# Reading a protein interface: minibinders against the ribonuclease VapC

A surface that mixes charged and nonpolar groups poses an awkward problem for a binder. Covering the nonpolar atoms releases water, which is favorable, but burying a charge is costly unless a partner stands ready to replace that water. The site studied here, on the ribonuclease VapC from Actinomycetes, set clustered carboxylates and several arginines beside helical stretches of glycine, alanine and proline. The binder was a helical protein of 74 residues.

Target sequence: MNFLFDTNVIAELTTRTKPDERVLAWFHSTPRPSRYVSVITIGEIEAGVAATPDSLRQARYAQALADVRHEYRSRIAVIGEPEAITYVAMHRRLKAAGTNIDPADALIAATALANDWTVATRNAKHFERTGASVVNPWDHAA

Starting binder sequence: MSKLSPLEKSITLKGFAIFLPDEYEEIGDEIYDLASKEFGGKNGKLSKKERKRLAALLSELSDEYPDIVKEFLQ

Predicted starting complex, target first:
């Protein structure tokens, strides 16, 4: 089973002083080769670095981004043709159902759908009705 | 940021919220949820009460994060 980590999971694992024990236990239960991050998550991390005005904190977050890019360098999921086709089909379904979805979450969900991966996220409700499989690491028994 | 697409606004505001330091974690979580609703489509915009809540949360951060807070309060 392969996982696409939402940005909040990555942030918990990389930038929090004391990461949630349930998230840590869940993370360590996953095989390293099963762990993927979206290019959208890379973008959200970059935005967080750029938004940080304190120079010391910004440097720490920039290092965290560099560490994520290194760790996942062969497991950064791109948005190619299959993901784009999946996104259009999913977005059409959601619009027809009157369901709202944040555009970054929509791209993450489409990536997971196109690859048959499970989205790991704190905010499972954001992926409701997308058709993507979802797990919330904060619900894991520590 | 007045000309940013909904995707760009979502990535920017959510990235900002997630990477707030530990003392702002609860504020960041609430900003993240409100941002996700605001950029979710034509009919997903925040209510007047929710928009005032988002503005209040961002205003608490304006001393430390003036540039990004100013961008999203306008």
């Amino acid at each position: 089973m392969n996982f696409l980590f939402d940005t909040n999971v990555i942030a918990e694992l990389t930038t929090r002083t004391k990461p949630d024990e349930r998230v840590l236990a869940w993370f360590h239960s996953t095989p390293r080769p099963s762990r993927y991050v979206s290019v959208i998550t890379i973008g959200e991390i970059e935005a967080g670095v750029a938004a940080t005005p304190d120079s010391l904190r910004q440097a720490r977050y920039a290092q965290a981004l560099a560490d994520v890019r290194h760790e996942y360098r062969s497991r950064i999921a791109v948005i190619g043709e299959p993901e784009a086709i999946t996104y259009v089909a999913m977005h059409r379904r959601l619009k027809a159902a009157g369901t709202n979805i944040d555009p970054a979450d929509a791209l993450i969900a489409a990536t997971a759908l196109a690859n048959d991966w499970t989205v790991a996220t704190r905010n499972a409700k954001h992926f409701e009705r997308t058709g993507a499989s979802v797990v919330n690491p904060w619900d894991h028994a520590a | 940021m007045s000309k940013l697409s909904p995707l760009e606004k979502s990535i920017t505001l959510k990235g900002f919220a997630i990477f707030l330091p530990d003392e702002y974690e609860e504020i960041g979580d609430e900003i993240y949820d409100l941002a996700s609703k605001e950029f979710g489509g034509k009919n997903g915009k925040l209510s007047k009460k929710e928009r005032k809540r988002l503005a209040a949360l961002l205003s608490e951060l304006s001393d430390e994060y003036p540039d990004i807070v100013k961008e999203f309060l306008q």

All structures and outcomes were computed rather than measured, with each effect resting on a model's assessment of the predicted interface.

In the starting model, the binder's first helix ran along the site. Its L7 lay against the target's P103, A104 and L107, its K14 paired with the target's E44, D102 and D105, and its F19 sat between target helices. The following loop met the target's R16 and T17, and the second helix reached the target's R122, N123 and H126. Every mutation below was made in the binder, and each trial was compared with the working design, the best sequence found up to that point.

## Trial 1: I11V + T12D

I11V + T12D was predicted to destabilize the complex. In the first helix, I11 had rested on the target's G43 and E44, while T12 grazed the target's A47. The mutant could not be placed with confidence, so its contacts were unknown. Valine may have been too short, or aspartate unwelcome near an acidic patch, but the pair could not separate these possibilities. The starting sequence remained the working design.

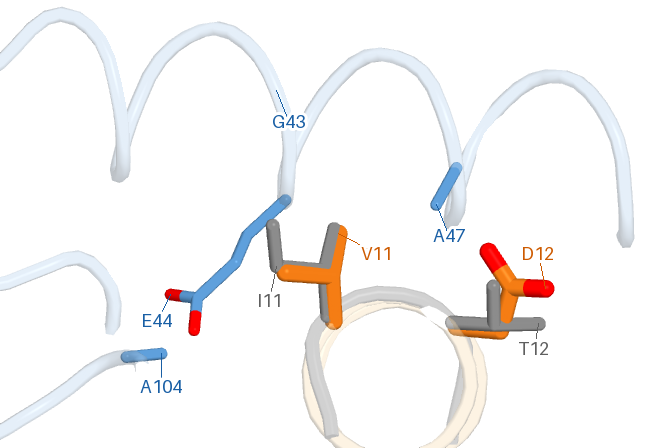
I11V + T12D near the target's G43, E44, A47 and A104, with old side chains in gray, new ones in orange and target residues in blue. Here and below, any dashes link polar atoms that lie close in one sampled model; the description keeps to bonds found in a majority of the models.

## Trial 2: K14M + I18N

K14M + I18N was predicted to destabilize the complex severely. Both sites lay in the first helix, where K14 had formed salt bridges with the target's E44, D102 and D105, and I18 had leaned on the target's T7. No reliable binding geometry emerged. Methionine kept a long chain but lacked the charge to compensate those carboxylates, a plausible cause, although the polar asparagine could also have contributed. Neither mutation was kept.

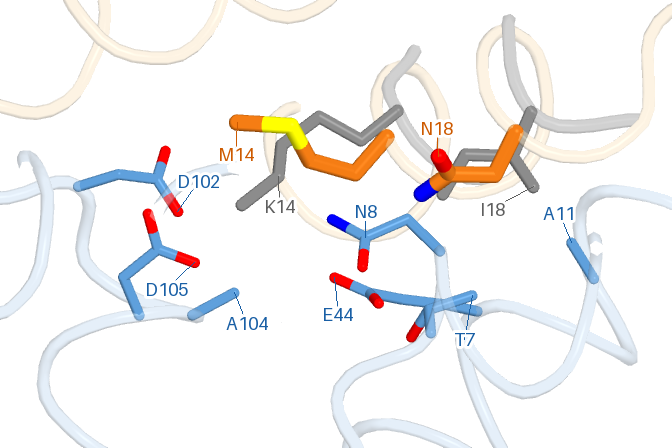
K14M + I18N with the target's T7, N8, A11, E44, D102, A104 and D105.

## Trial 3: F19W + G44F

F19W + G44F was predicted to make the complex less stable, and was discarded. At the end of the first helix, F19 had nestled among the target's A11, T15, I45, G48 and Y61. The binder's G44, in a loop, had only skimmed the target's N100. The mutant's placement was uncertain. The broader indole might have crowded the pocket, or the loop might have needed glycine's flexibility.

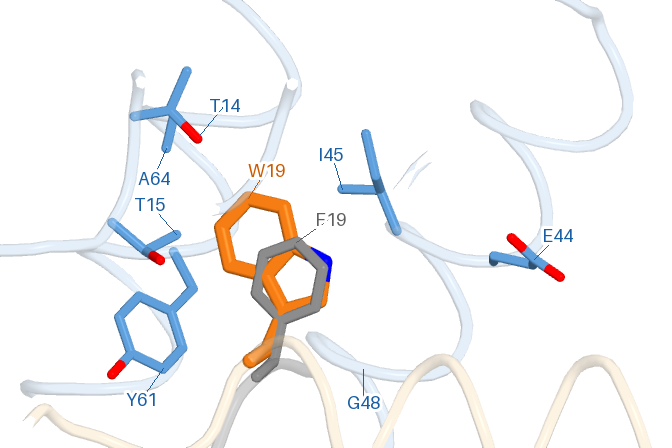
F19W among the target's T14, T15, E44, I45, G48, Y61 and A64.

## Trial 4: I18S + N43T

With I18S + N43T, the predicted stability of the complex was essentially unchanged. Serine gave up isoleucine's packing against the target's T7 and made only glancing contacts nearby. In the binder's loop, T43 hydrogen-bonded to the target's N100, which N43 had merely brushed. The binder's Y32 also gained a hydrogen bond to the target's D6, and its S36 met the target's H126. Gains may have offset losses, and the working design stayed as it was.

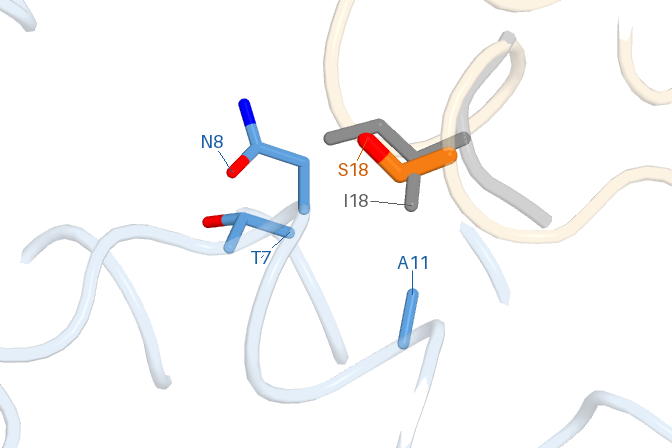
I18S beside the target's T7, N8 and A11.

## Trial 5: I18L + G40A

I18L + G40A was predicted to stabilize the complex. Leucine spread across the target's T7, N8 and A11, although the backbone hydrogen bond from position 18 to the target's R16 disappeared. In the second helix, A40 lay against the target's N100 and I101, replacing glycine's backbone hydrogen bond to I101. The binder's E25 also switched its salt bridge from the target's R122 to R16.

Both new residues favor helices more than those they replaced, and both added packing, so either could have supplied the gain. The pair entered the working design.

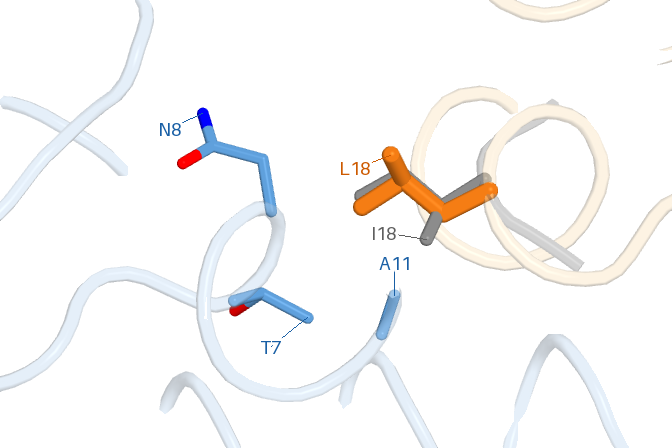
I18L beside the target's T7, N8 and A11.

## Trial 6: T12I + D29I

The model predicted that T12I + D29I would stabilize the complex, and both were carried forward. I12 still only grazed the target's A47. In the second helix, I29 exchanged aspartate's salt bridge with the target's R122 for nonpolar contact with that residue, and the binder's D33 gained a hydrogen bond to the target's N123. Arginine offers a hydrocarbon stem as well as a charge, and an exposed salt bridge is often worth little, which may explain why the exchange was tolerated.

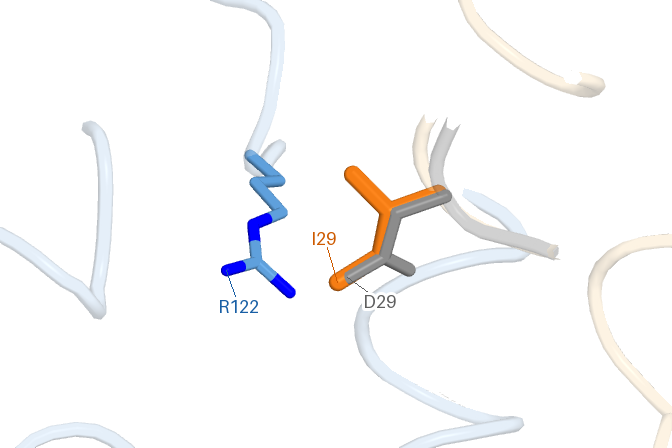
D29I next to the target's R122.

## Trial 7: I11M + P21V

I11M + P21V was predicted to destabilize the complex greatly. M11 touched the target's G43 as well as E44, while loop residue 21 moved from the target's R57 to R16. The binder's D22 gained a salt bridge with the target's R60, but its L20 lost a backbone hydrogen bond to the target's R16. Removing proline's constraint may have rearranged the loop, though methionine's share was unknown. Despite the new contacts, the pair was dropped.

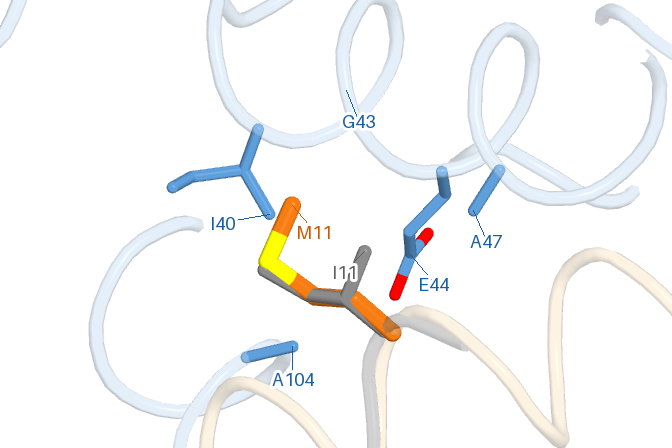
I11M near the target's I40, G43, E44, A47 and A104.

## Trial 8: D22N

On its own, D22N was predicted to destabilize the complex sharply. From the loop after the first helix, D22 had formed a salt bridge with the target's R16 and hydrogen bonds with the target's T17, including its backbone. Asparagine kept only faint contact with either. Because the two side chains are nearly the same size, the result pointed to the carboxylate's charge and its ability to accept hydrogen bonds. Aspartate was retained.

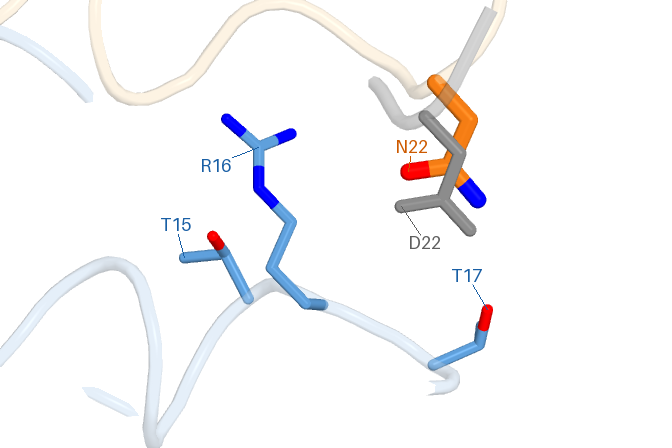
D22N beside the target's T15, R16 and T17.

## Trial 9: A40M

A40M was predicted to lower the stability of the complex. Methionine met the same target residues as alanine, N100 and I101, so the contacts alone did not explain the loss. A long, flexible side chain may have paid a cost in crowding or lost freedom without finding new partners. Alanine stayed.

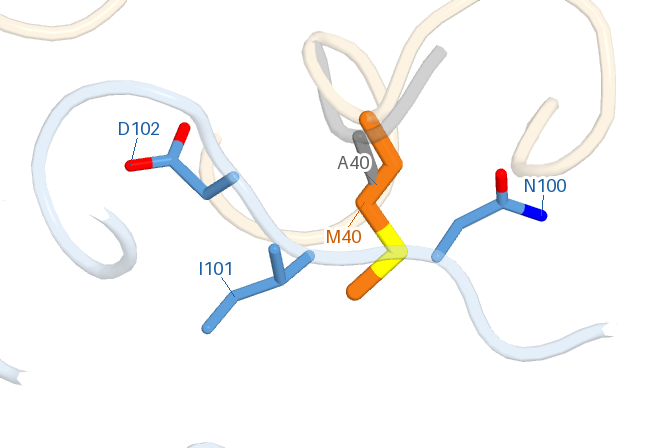
A40M against the target's N100, I101 and D102.

## Trial 10: I12Y + F16Y

For I12Y + F16Y, the prediction was a large destabilization of the complex. Y12 reached the target's A51, which position 16 contacted both before and after mutation. Elsewhere, the binder's L18 gained a backbone hydrogen bond to the target's R16, but its E25 lost the salt bridge to that arginine and its D33 let go of the target's N123. Two bulky rings beside one alanine may have nudged the first helix out of position. Both mutations were rejected.

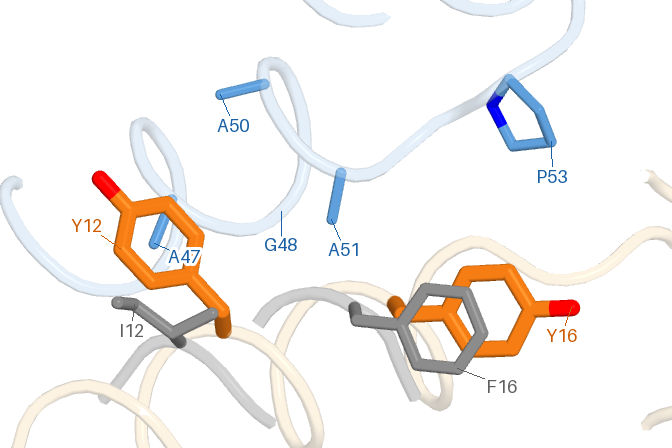
I12Y + F16Y near the target's A47, G48, A50, A51 and P53.

## Trial 11: L7W + E64N

L7W + E64N was predicted to destabilize the complex markedly, and was set aside. Early in the first helix, L7 had fitted against the target's P103, A104 and L107. In the third helix, E64 by now only brushed the target's P53. The mutant had no dependable modelled position. An oversized tryptophan seemed the likelier cause, given leucine's closer involvement, but it was not tested alone.

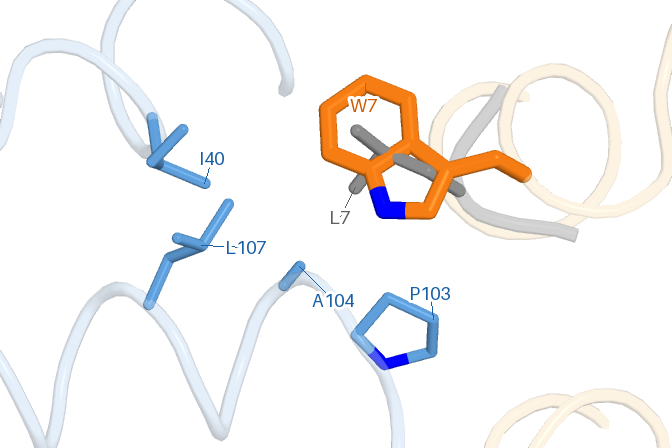
L7W by the target's I40, P103, A104 and L107.

## Trial 12: L7I + I68S

L7I + I68S was also predicted to destabilize the complex. I7 kept the target's P103 and L107 but lost A104, and the binder's D33 lost its hydrogen bond to the target's N123. Position 68, in the fourth helix, stayed at the fringe of the target's A51. Isoleucine's branch near the backbone may have fitted less well, or serine may have weakened the binder's own packing. The working design was unchanged.

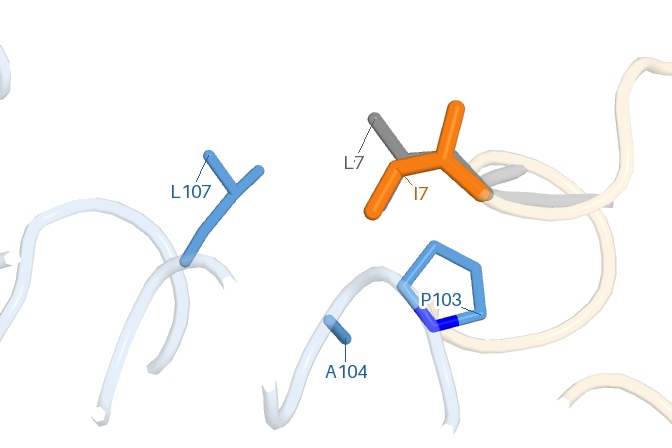
L7I against the target's P103, A104 and L107.

## Trial 13: G15A + L18M

A large destabilization of the complex was predicted for G15A + L18M. In the first helix, G15 had passed lightly over the target's E44 and G48, and L18 had covered the target's T7, N8 and A11. The mutant's arrangement could not be trusted. Where helices approach closely, even an added methyl can force them apart, although methionine might instead have fitted poorly. Neither change was adopted.

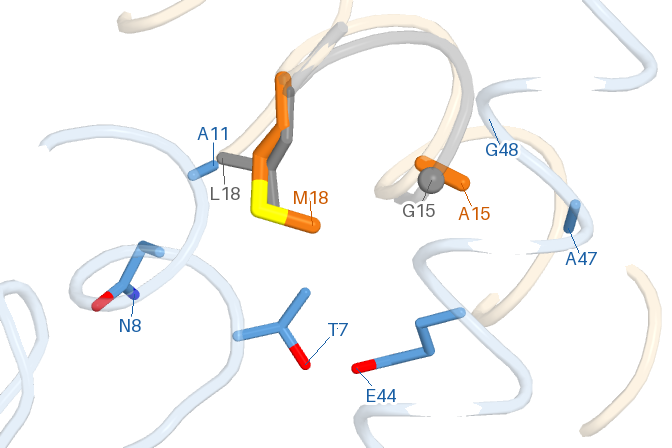
G15A + L18M with the target's T7, N8, A11, E44, A47 and G48.

## Trial 14: L4K

L4K was predicted to stabilize the complex, and joined the working design. Neither leucine nor lysine, in the loop before the first helix, made persistent contact with the target, so the contacts offered no explanation. An indirect effect on the binder's conformation or overall charge was possible.

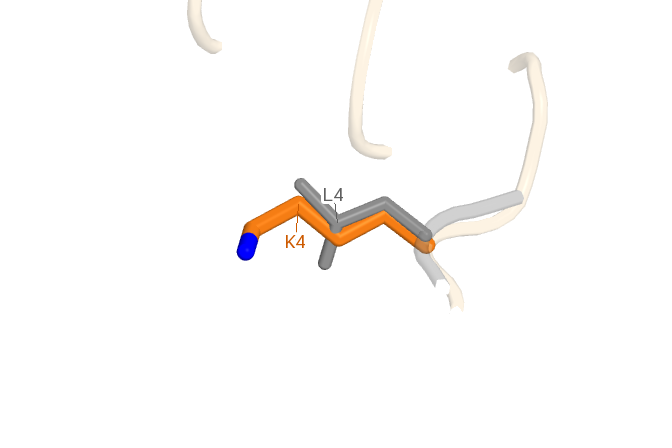
L4K, with no target residue close enough to be drawn.

## Trial 15: F19Y + D33N

F19Y + D33N was predicted to make the complex more stable. Tyrosine preserved the ring's contacts with the target's T15, I45, G48 and Y61 and added A11. It hydrogen-bonded to the target's T14, while the backbone hydrogen bond with Y61 was lost. In the second helix, N33 gave up aspartate's hydrogen bond to the target's N123 and only skimmed N123 and H126.

Tyrosine plausibly suited a nonpolar pocket with a polar partner within reach, though its effect was not isolated. Both mutations were kept.

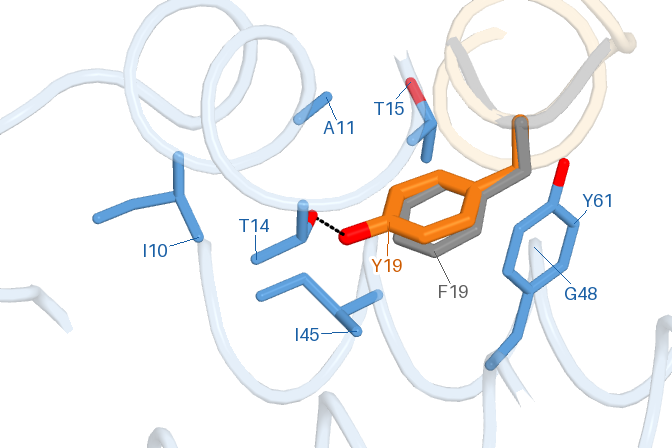
F19Y among the target's I10, A11, T14, T15, I45, G48 and Y61.

## Trial 16: I11Y + Y65V

I11Y + Y65V was predicted to destabilize the complex substantially. Y11 extended beyond the target's G43 and E44 to I40 and A104, while V65, in a loop, lost tyrosine's contact with the target's P53. The binder's Y19 lost its hydrogen bond to the target's T14, its N43 released the target's N100, and its E25 switched back from the target's R16 to R122. Such scattered changes suggested that the whole binder had shifted. The pair was not carried forward.

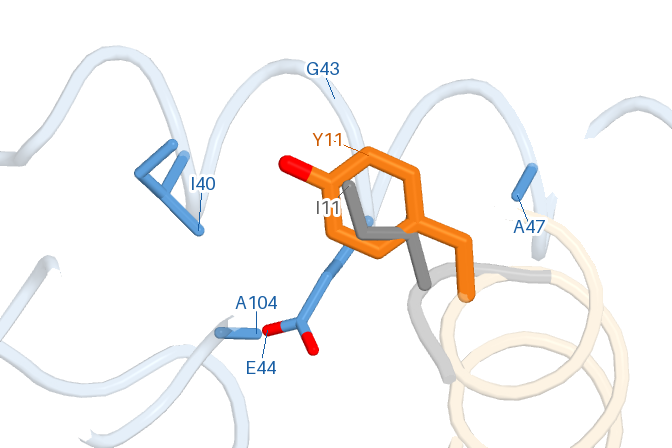
I11Y near the target's I40, G43, E44, A47 and A104.

## The resulting design

The best design overall came from trial 15 and carried L4K + T12I + I18L + F19Y + D29I + D33N + G40A. It was predicted to form a far more stable complex than the starting binder, with a confidently modelled interface.

Final binder sequence: MSKKSPLEKSIILKGFALYLPDEYEEIGIEIYNLASKEFAGKNGKLSKKERKRLAALLSELSDEYPDIVKEFLQ

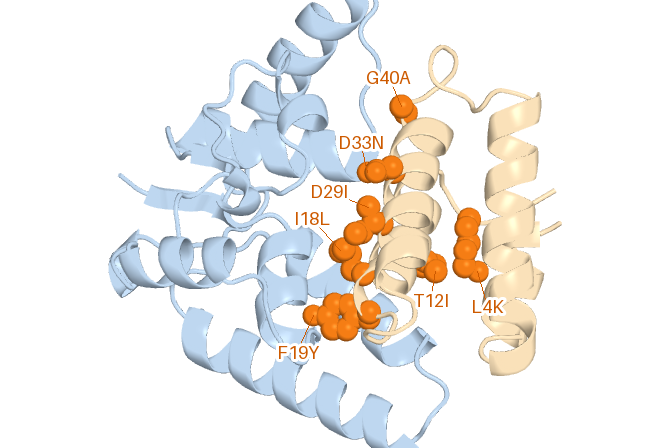
The whole final complex, with the target in pale blue, the binder in pale orange and side chains that differ from the start as orange spheres.

## What the predictions favored at this site

The first helix and its following loop carried most of the modelled interface. The clearest preference was for aspartate at binder position 22, facing the target's R16 and T17. Lysine at binder position 14 complemented the target's E44, D102 and D105, although its replacement was tested only in a pair.

Around these charges, the predictions favored closely fitted side chains: leucine at binder position 7 for the target's P103, A104 and L107, isoleucine at 11 for the target's G43 and E44, leucine at 18 for the target's T7, N8 and A11, and tyrosine at 19 for the pocket by the target's T14 and Y61. The best design also retained its own G15, F16, P21 and Y65. Most of this evidence came from paired mutations, whereas single changes supported alanine over methionine at binder position 40 and lysine over leucine at 4.

The predictions argued against neutralizing the binder's D22 and, less directly, its K14, and against variants with extra bulk at binder positions 7, 11, 15 or 40. Touching more of the target was not enough, since several variants gained contacts while their predicted stability fell.